Mutational analysis of a minibinder against the FKBP-type domain of trigger factor

The surface covered by the binder consisted mostly of loops, together with a few strand residues, on the FKBP-type PPIase domain of trigger factor from Prochlorococcus marinus. It combined methionine and aromatic side chains with charged residues and exposed backbone. Every structure and binding effect described here was predicted by computation, and none was measured.

Target sequence: GDIAVVSFKGKYKDSGKEIDGGTSESMDLELEKNKMIPGFVEGIVKMKIGDTKTLNLKFPEDYSHEDSRGKEAIFEVNLKDLKEKELP

Starting 90-residue minibinder: GEEEEEEELKPLSKKEAKKAIRDIYNQIMMGKPPPSKEFRKEVKKAFNEVEDVIGKFTKKDVKEIKEGADTPEDFLALLKKVLKEKKAAS

Predicted structure:
């Protein structure tokens, strides 16, 4: 499994409010074992290093925080680097 | 493998350790409201305590916290446990 180094900023589509915990200047994100919402990793797999992409995602209907459940989110993501996992 | 085990036991730098732990916390907190002031204070204290055990915090410790924490409360409890273990090993 590869590791993506990303920056991102997320906000709710309907309100435009920034998502609490939805912003990072730099995160080492393991593509196979991560805690990101569904679609996030899938959206960055096709990116090239240096790309910025807007992802339209949706919090799952069973998300642990009720106020986020089913809400659409817009993430602006920059792929800063892509690393091979040195150890499995 | 033996190289995998050795790599996981290597100490992380201050920057590496704090970043790794912050990345886990941020992933857990995505979409959640800020916790209580008391809880945030304890998290900040625990993050600062990582500096006290620099040289002893490893990738294995990060993995333990990541795999064991699904809630902010789990994260804080596991981080405190690891910190206590590292301080006792001093």
């Amino acid at each position: 499994g590869d590791i993506a180094v990303v920056s991102f900023k997320g906000k709710y589509k309907d309100s435009g409010k920034e998502i609490d915990g939805g912003t990072s200047e730099s995160m080492d994100l393991e593509l196979e074992k991560n805690k990101m919402i569904p679609g996030f990793v899938e959206g960055i797999v096709k990116m090239k290093i240096g790309d910025t992409k807007t992802l339209n995602l949706k919090f799952p209907e069973d998300y642990s925080h009720e106020d986020s459940r089913g809400k659409e989110a817009i993430f602006e993501v920059n792929l800063k680097d892509l690393k091979e996992k040195e150890l499995p | 493998g033996e190289e995998e085990e050795e790599e996981e036991l290597k100490p992380l730098s201050k920057k590496e350790a704090k970043k790794a732990i912050r990345d886990i916390y941020n992933q857990i907190m995505m979409g959640k409201p800020p916790p209580s002031k008391e809880f945030r204070k304890e998290v900040k204290k625990a993050f600062n305590e990582v500096e006290d055990v620099i040289g002893k915090f490893t990738k294995k410790d990060v993995k333990e916290i990541k795999e064991g924490a699904d809630t902010p409360e789990d994260f804080l409890a596991l981080l405190k446990k690891v910190l206590k273990e590292k301080k006792a090993a001093s």

The starting binder met the target mainly through helix 2 and the following loop, with further contacts from helix 1 and the region around helix 4. Each mutant was made from, and compared with, the best design so far, called the reference.

Gln27Glu changed a helix 2 residue that lay against target Met27, Lys35 and Met36 and hydrogen-bonded to the Lys35 backbone. This mutant was predicted to underperform the reference in binding and was dropped. It could not be placed reliably on the target. Glutamate has nearly the shape of glutamine but lacks its amide hydrogen-bond donor, which the backbone contact probably required.

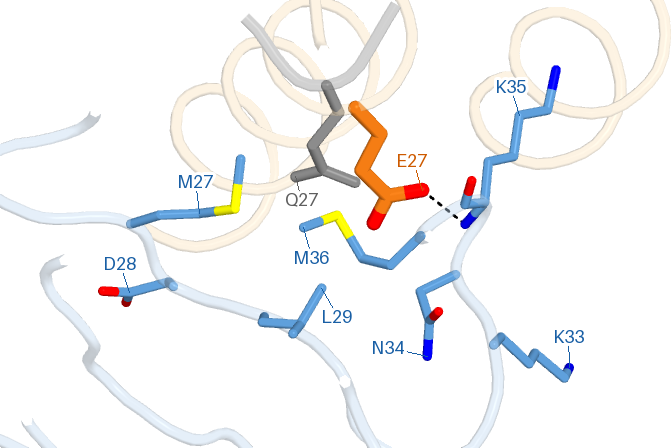
Gln27Glu, with the old side chain in gray, the new one in orange and target residues, including Met27, Lys35 and Met36, in blue. Each close-up shows one of several predicted models, with close polar atoms joined by dashes; some don't hold up in repeat predictions, and the text doesn't count them.

Gln27Tyr replaced the same glutamine, beside target Met27, Lys35 and Met36, with an aromatic residue. Carrying it, the binder was impaired in modelled binding, and glutamine was retained. No dependable pose emerged. The ring may have been too bulky to reproduce the amide's fit against the target backbone.

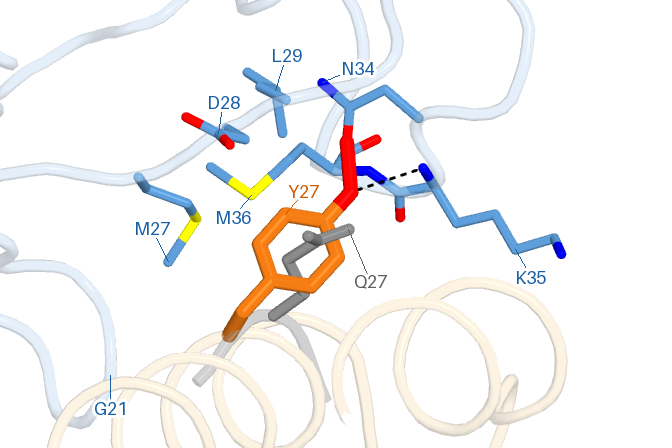
Gln27Tyr with target Met27, Asn34, Lys35 and Met36.

Gly31Ser altered the loop after helix 2, where the glycine backbone hydrogen-bonded to target Ser68 and to the backbone of target Asp20. Predicted binding rose sharply, and this mutant became the reference. Ser31 itself only grazed target Lys35 and Ile37, but the binder shifted. Binder Tyr25 now rested on target Gly21, and binder Asn26 bonded to the backbone of target Gly21 and Thr23. Binder Gln27 loosened from target Met27, and binder Lys32 left target Ser64 and His65. Serine allows fewer backbone conformations than glycine, so the gain probably came from reseating the loop and helix.

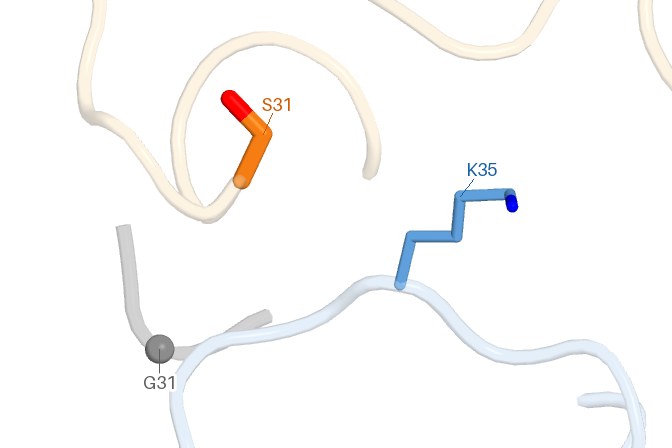
Gly31Ser near target Lys35, with the old binder superimposed on the new pose.

Pro35Gly removed a loop proline that had no lasting contact with the target. Binding was expected to be weaker, and the mutation was not kept. Gly35 brushed target His65 and Asp67. Contacts appeared elsewhere, including binder Pro33 with target Ser68, but binder Tyr25 and Asn26 lost their hold on target Gly21. The rigid proline may have helped position the neighbouring helix.

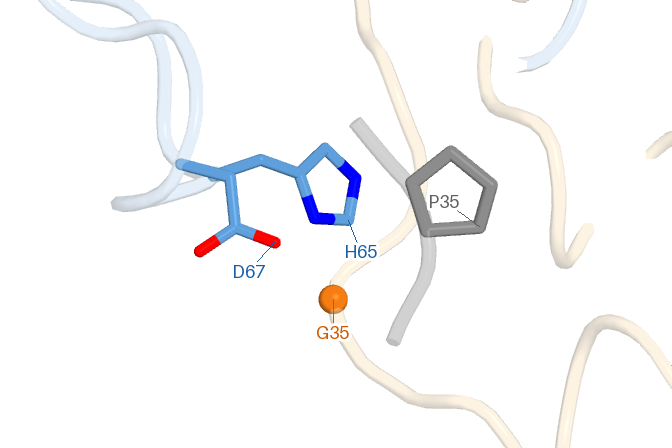
Pro35Gly with target His65 and Asp67, the old binder overlaid on the new pose.

Arg22Leu replaced a helix 2 arginine that had no consistent target partner. Predicted affinity was severely compromised, so arginine stayed. The mutant had no reliable pose, and the contacts did not explain so large a loss.

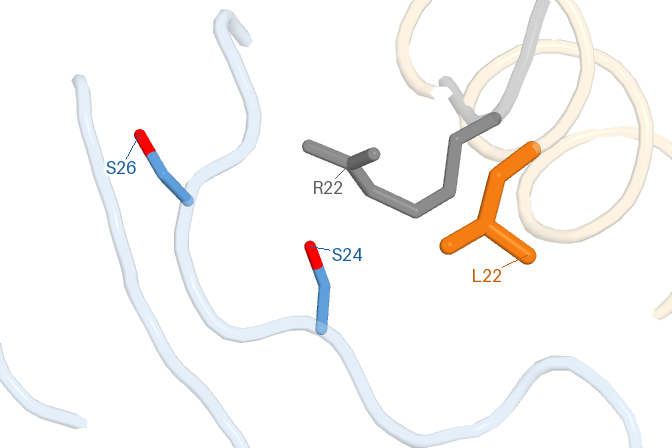
Arg22Leu near target Ser24 and Ser26.

Met29Arg changed a helix 2 methionine that rested against target Asp20 and Gly21. It amounted to a large loss in computed binding and was discarded. No trustworthy complex was obtained. Although arginine could in principle pair with the aspartate, the site seemed better suited to a flexible, nonpolar side chain lying along the target loop.

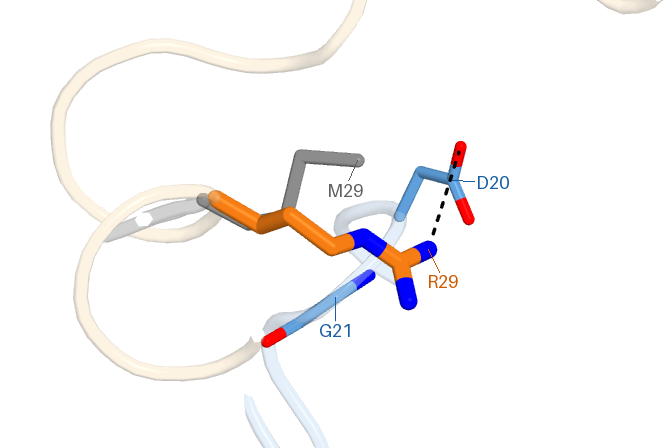
Met29Arg beside target Asp20 and Gly21.

Glu67Asp shortened a helix 4 side chain that only just reached target Lys33. The mutant fell short of the reference in predicted binding and was set aside. Asp67 found no stable partner. Binder Arg40 gained contact with target Asp20, while binder Asp23 lost its hydrogen bond to the target Asp28 backbone, a distant change that may have contributed to the decline.

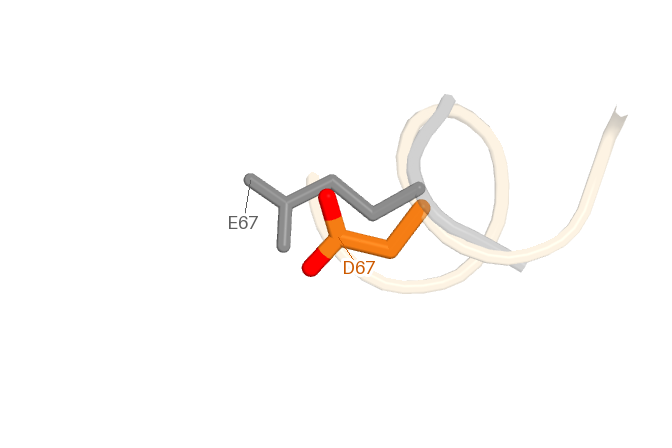
Glu67Asp, with the old binder overlaid on the new pose and no target residue close enough to draw.

Met30Gly removed a helix 2 side chain nestled among target Phe8, Gly21, Gly22, Met36, Phe40 and Phe75, at a position that also made a backbone-to-backbone hydrogen bond with target Ile37. With this mutation, the binder was greatly impaired in modelled binding, and methionine was kept. Its placement became uncertain. Glycine probably left a hydrophobic pocket empty and may also have weakened the helix.

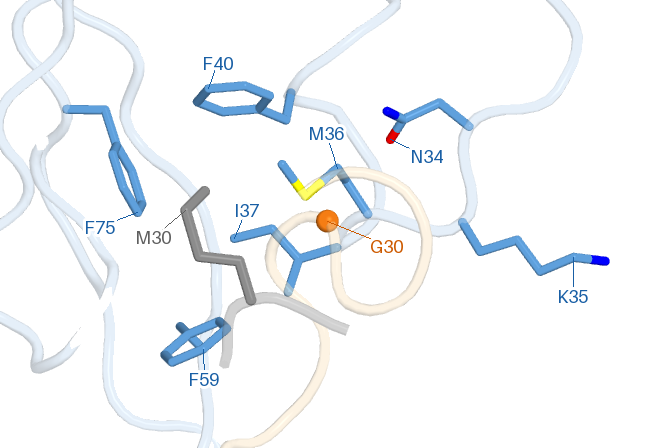
Met30Gly superimposed on the earlier pose, with target Met36, Ile37, Phe40, Phe59 and Phe75.

Glu42Lys reversed the charge of a helix 3 residue that made no persistent target contact. Computed binding went down, and the reference stood. Lys42 did not engage the target either. Binder Arg40 met target Asp20, and binder Asn26 lost its bond to the target Gly21 backbone, suggesting an indirect effect.

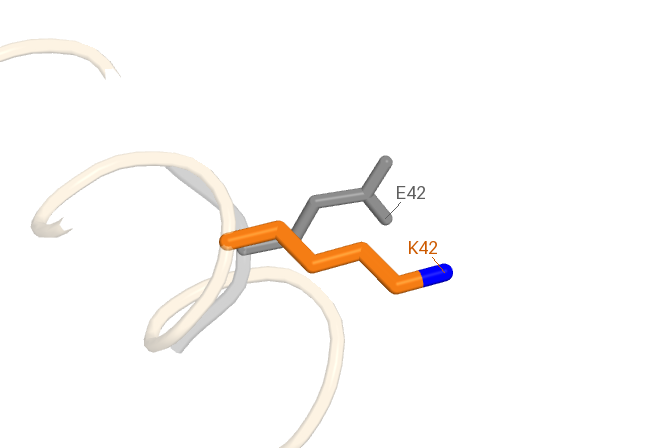
Glu42Lys, with the old binder superimposed on the new pose and no target residue within drawing range.

Arg40Asp reversed another charge on helix 3, again at a position without a regular target partner. Binding was expected to be much weaker, and the mutant was rejected. No pose could be assigned with confidence. Lost contacts did not account for this, although nearby target Asp20 and Glu61 might have repelled an aspartate.

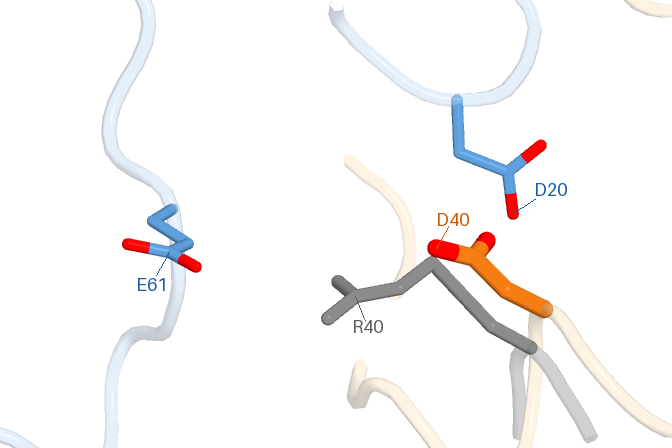
Arg40Asp overlaid on the earlier pose, with target Asp20 and Glu61.

Tyr25Ser/Gln27Ile changed two helix 2 residues. The tyrosine had hydrogen-bonded to target Asp20 and lain on Gly21, while the glutamine lightly touched target Met27, Lys35 and Met36. Predicted affinity was heavily compromised, and neither mutation was kept. The binding mode was unresolved. Serine lacks the reach of tyrosine and isoleucine has no side-chain hydrogen-bond donor, so either or both could have been responsible.

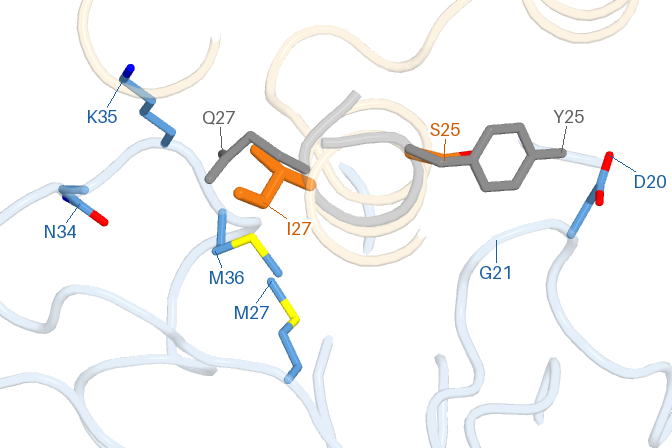
Tyr25Ser/Gln27Ile with target Asp20, Gly21, Met27, Lys35 and Met36.

Glu7Ala/Pro34Gly replaced a helix 1 glutamate, by then without a stable target contact, and a loop proline that leaned on target Pro60. The pair was a gain for predicted binding and became the reference. Ala7 remained unengaged, and Gly34 skimmed target Tyr63, Ser64 and His65. Binder Gln27 returned to target Met27, and the backbone of binder Met29 bonded to target Tyr63, which binder Pro33 had left. Binder Met30 traded target Phe8 and Phe40 for Ile37. A more flexible loop may have allowed this adjustment, but neither mutation was tested alone.

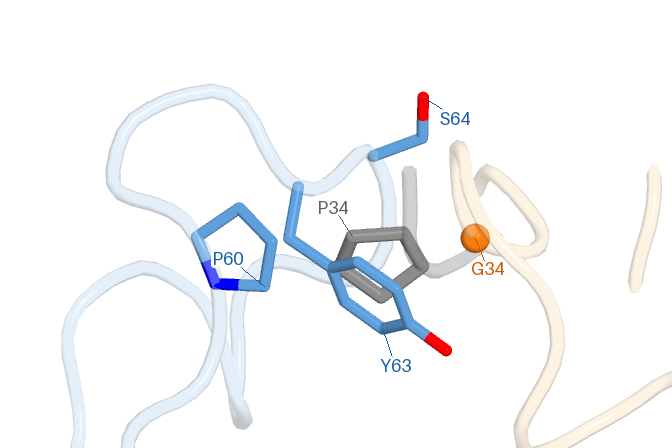
Pro34Gly beside target Pro60, Tyr63 and Ser64.

Tyr25Lys replaced the tyrosine that still bonded to target Asp20 and covered Gly21. This binder was predicted to bind less well than the reference and was not carried forward. Lys25 formed no lasting contact, even with the aspartate. Binder Gly34 gained a backbone bond to target Ser64, but several packing contacts disappeared, including binder Met30 with target Gly21. The tyrosine's ring and hydroxyl apparently offered something that an opposite charge could not.

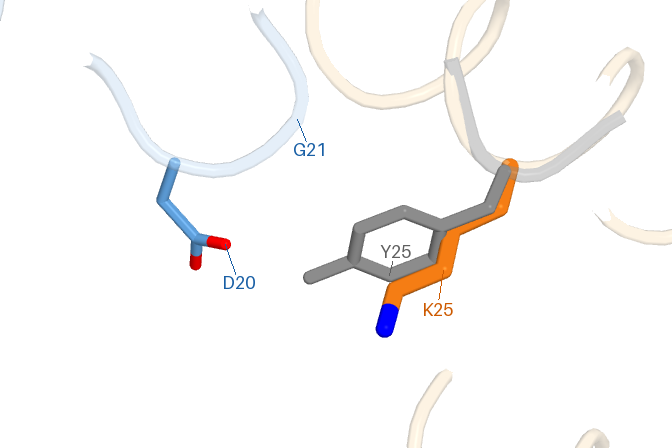
Tyr25Lys with target Asp20 and Gly21.

Lys32Pro changed a loop residue that touched target Met36 and Pro38 and shared a backbone hydrogen bond with target Lys35. Carrying it, the binder was improved in modelled binding and became the reference. Pro32 sat against target Met36 and Ile37. Binder Gln27 gained hydrogen bonds to target Asn34 and the Lys35 backbone, while binder Ser31 gave up packing against target Lys35 and a bond to Tyr63. Proline plausibly stiffened the loop while presenting a nonpolar ring to hydrophobic neighbours.

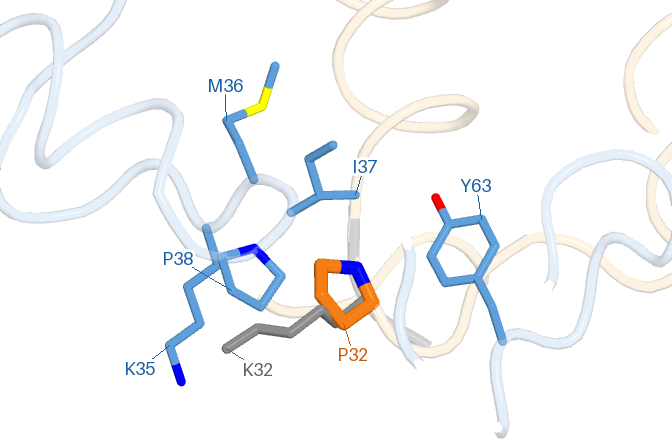
Lys32Pro with target Lys35, Met36, Ile37, Pro38 and Tyr63.

Pro33Lys replaced the adjacent proline, whose backbone hydrogen-bonded to target Ser64. Predicted binding fell, and proline was retained. Lys33 preserved the bonding to that serine, but neighbouring contacts rearranged. Binder Pro32 reached target Asn34 and Lys35, binder Gln27 lost target Asn34, and binder Ser31 exchanged a bond to target Lys35 for one to Tyr63. The proline therefore seemed to matter mainly for loop shape.

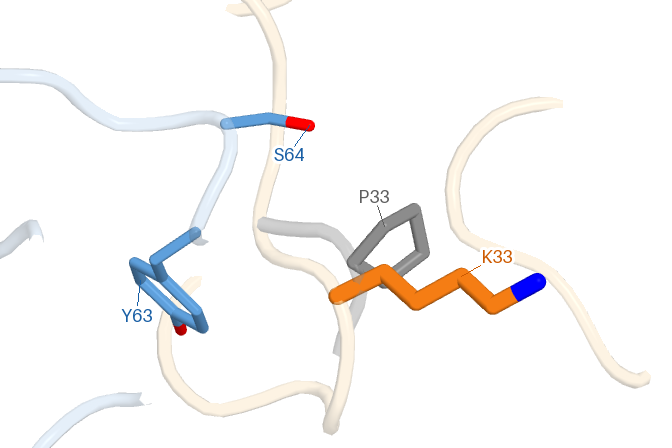
Pro33Lys beside target Tyr63 and Ser64.

Glu67Asp was made again, now in a reference whose glutamate grazed both target Lys33 and Lys85. Binding was expected to be stronger, and the mutant became the reference. Asp67 formed a salt bridge with target Lys85, which presumably outweighed its closeness to the negatively charged target Glu30. The same mutation had earlier found no partner and lowered predicted binding, so the intervening mutations may have brought that lysine within reach.

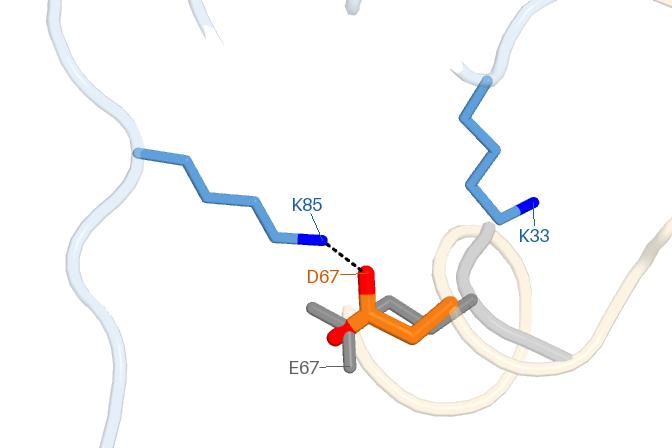
Glu67Asp with target Lys33 and Lys85.

Lys66Glu reversed the charge of a helix 4 residue whose backbone hydrogen-bonded to target Lys33. Computed affinity was compromised, and lysine stayed. Glu66 had no sustained contact, although binder Met30 gained one with target Phe59. Another acid next to binder Asp67, itself near target Glu30, may have pushed this segment away.

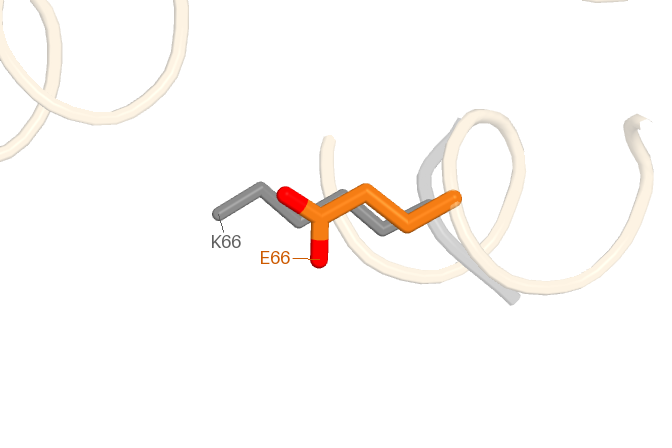
Lys66Glu, with no target residue near enough to be shown.

Lys19Trp/Met29His altered two helix 2 positions. The lysine had lain against target Ser26 and formed a salt bridge with Asp28, while the methionine covered target Asp20 and Gly21 and bonded through its backbone to Tyr63. The pair was a large loss for predicted binding and was discarded. No credible pose remained. Loss of the salt bridge, the methionine packing or both could have been the cause.

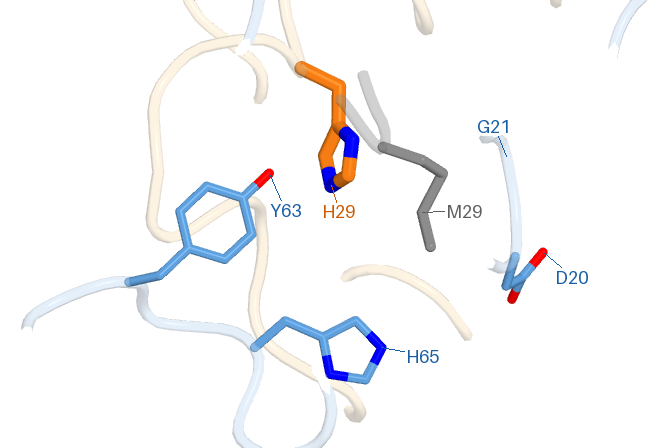
Met29His superimposed on the earlier pose, with target Asp20, Gly21, Tyr63 and His65.

The best design overall carried Glu7Ala/Gly31Ser/Lys32Pro/Pro34Gly/Glu67Asp. It was predicted to bind far better than the starting binder, and its interface was modelled with confidence.

Final sequence: GEEEEEAELKPLSKKEAKKAIRDIYNQIMMSPPGPSKEFRKEVKKAFNEVEDVIGKFTKKDVKEIKDGADTPEDFLALLKKVLKEKKAAS

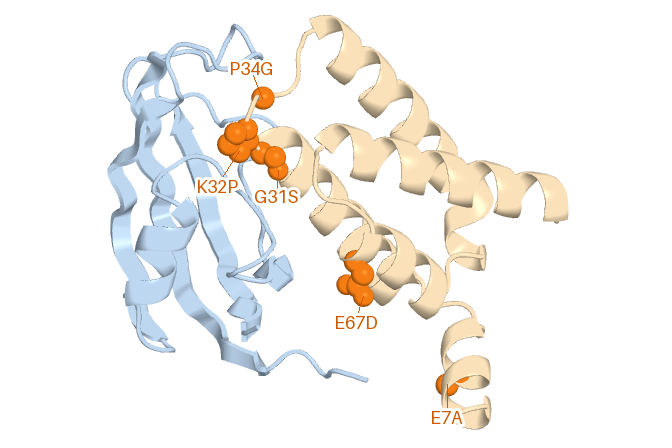
The final complex, with the target in pale blue, the binder in pale orange and the side chains that differ from the start as orange spheres.

The predictions favored a binder whose helix 2 combined hydrophobic packing with hydrogen bonds to the target's exposed backbone. Binder position 30 called for a long nonpolar side chain, with methionine sitting among target Met36, Ile37 and Phe75. The aromatic Tyr25 and nonpolar Met29 of the binder covered target Asp20 and Gly21. The amides of binder Asn26 and Gln27 bonded to the target backbone, the former at Gly21 and Thr23 and the latter at Lys35, although Asn26 was never varied. In the binder loop, the preferred arrangement was serine at 31, prolines at 32, 33 and 35, and glycine at 34, the last tested only alongside Glu7Ala. Salt bridges completed the interface, joining binder Lys19, Arg40 and Asp67 to target Asp28, Glu66 and Lys85, respectively.

The predictions disfavored removing the binder's Met30 side chain, exchanging its Gln27 for an acid or an aromatic ring, replacing its Pro33 or Pro35, and placing positive charges at 25 or 29, despite the nearby target Asp20. They also favored keeping binder Arg22, Arg40, Glu42 and Lys66, though the first three had no stable target contact when mutated. Aspartate at binder position 67 was favored only where it could reach target Lys85, so its value appeared to depend on how the rest of the binder was seated.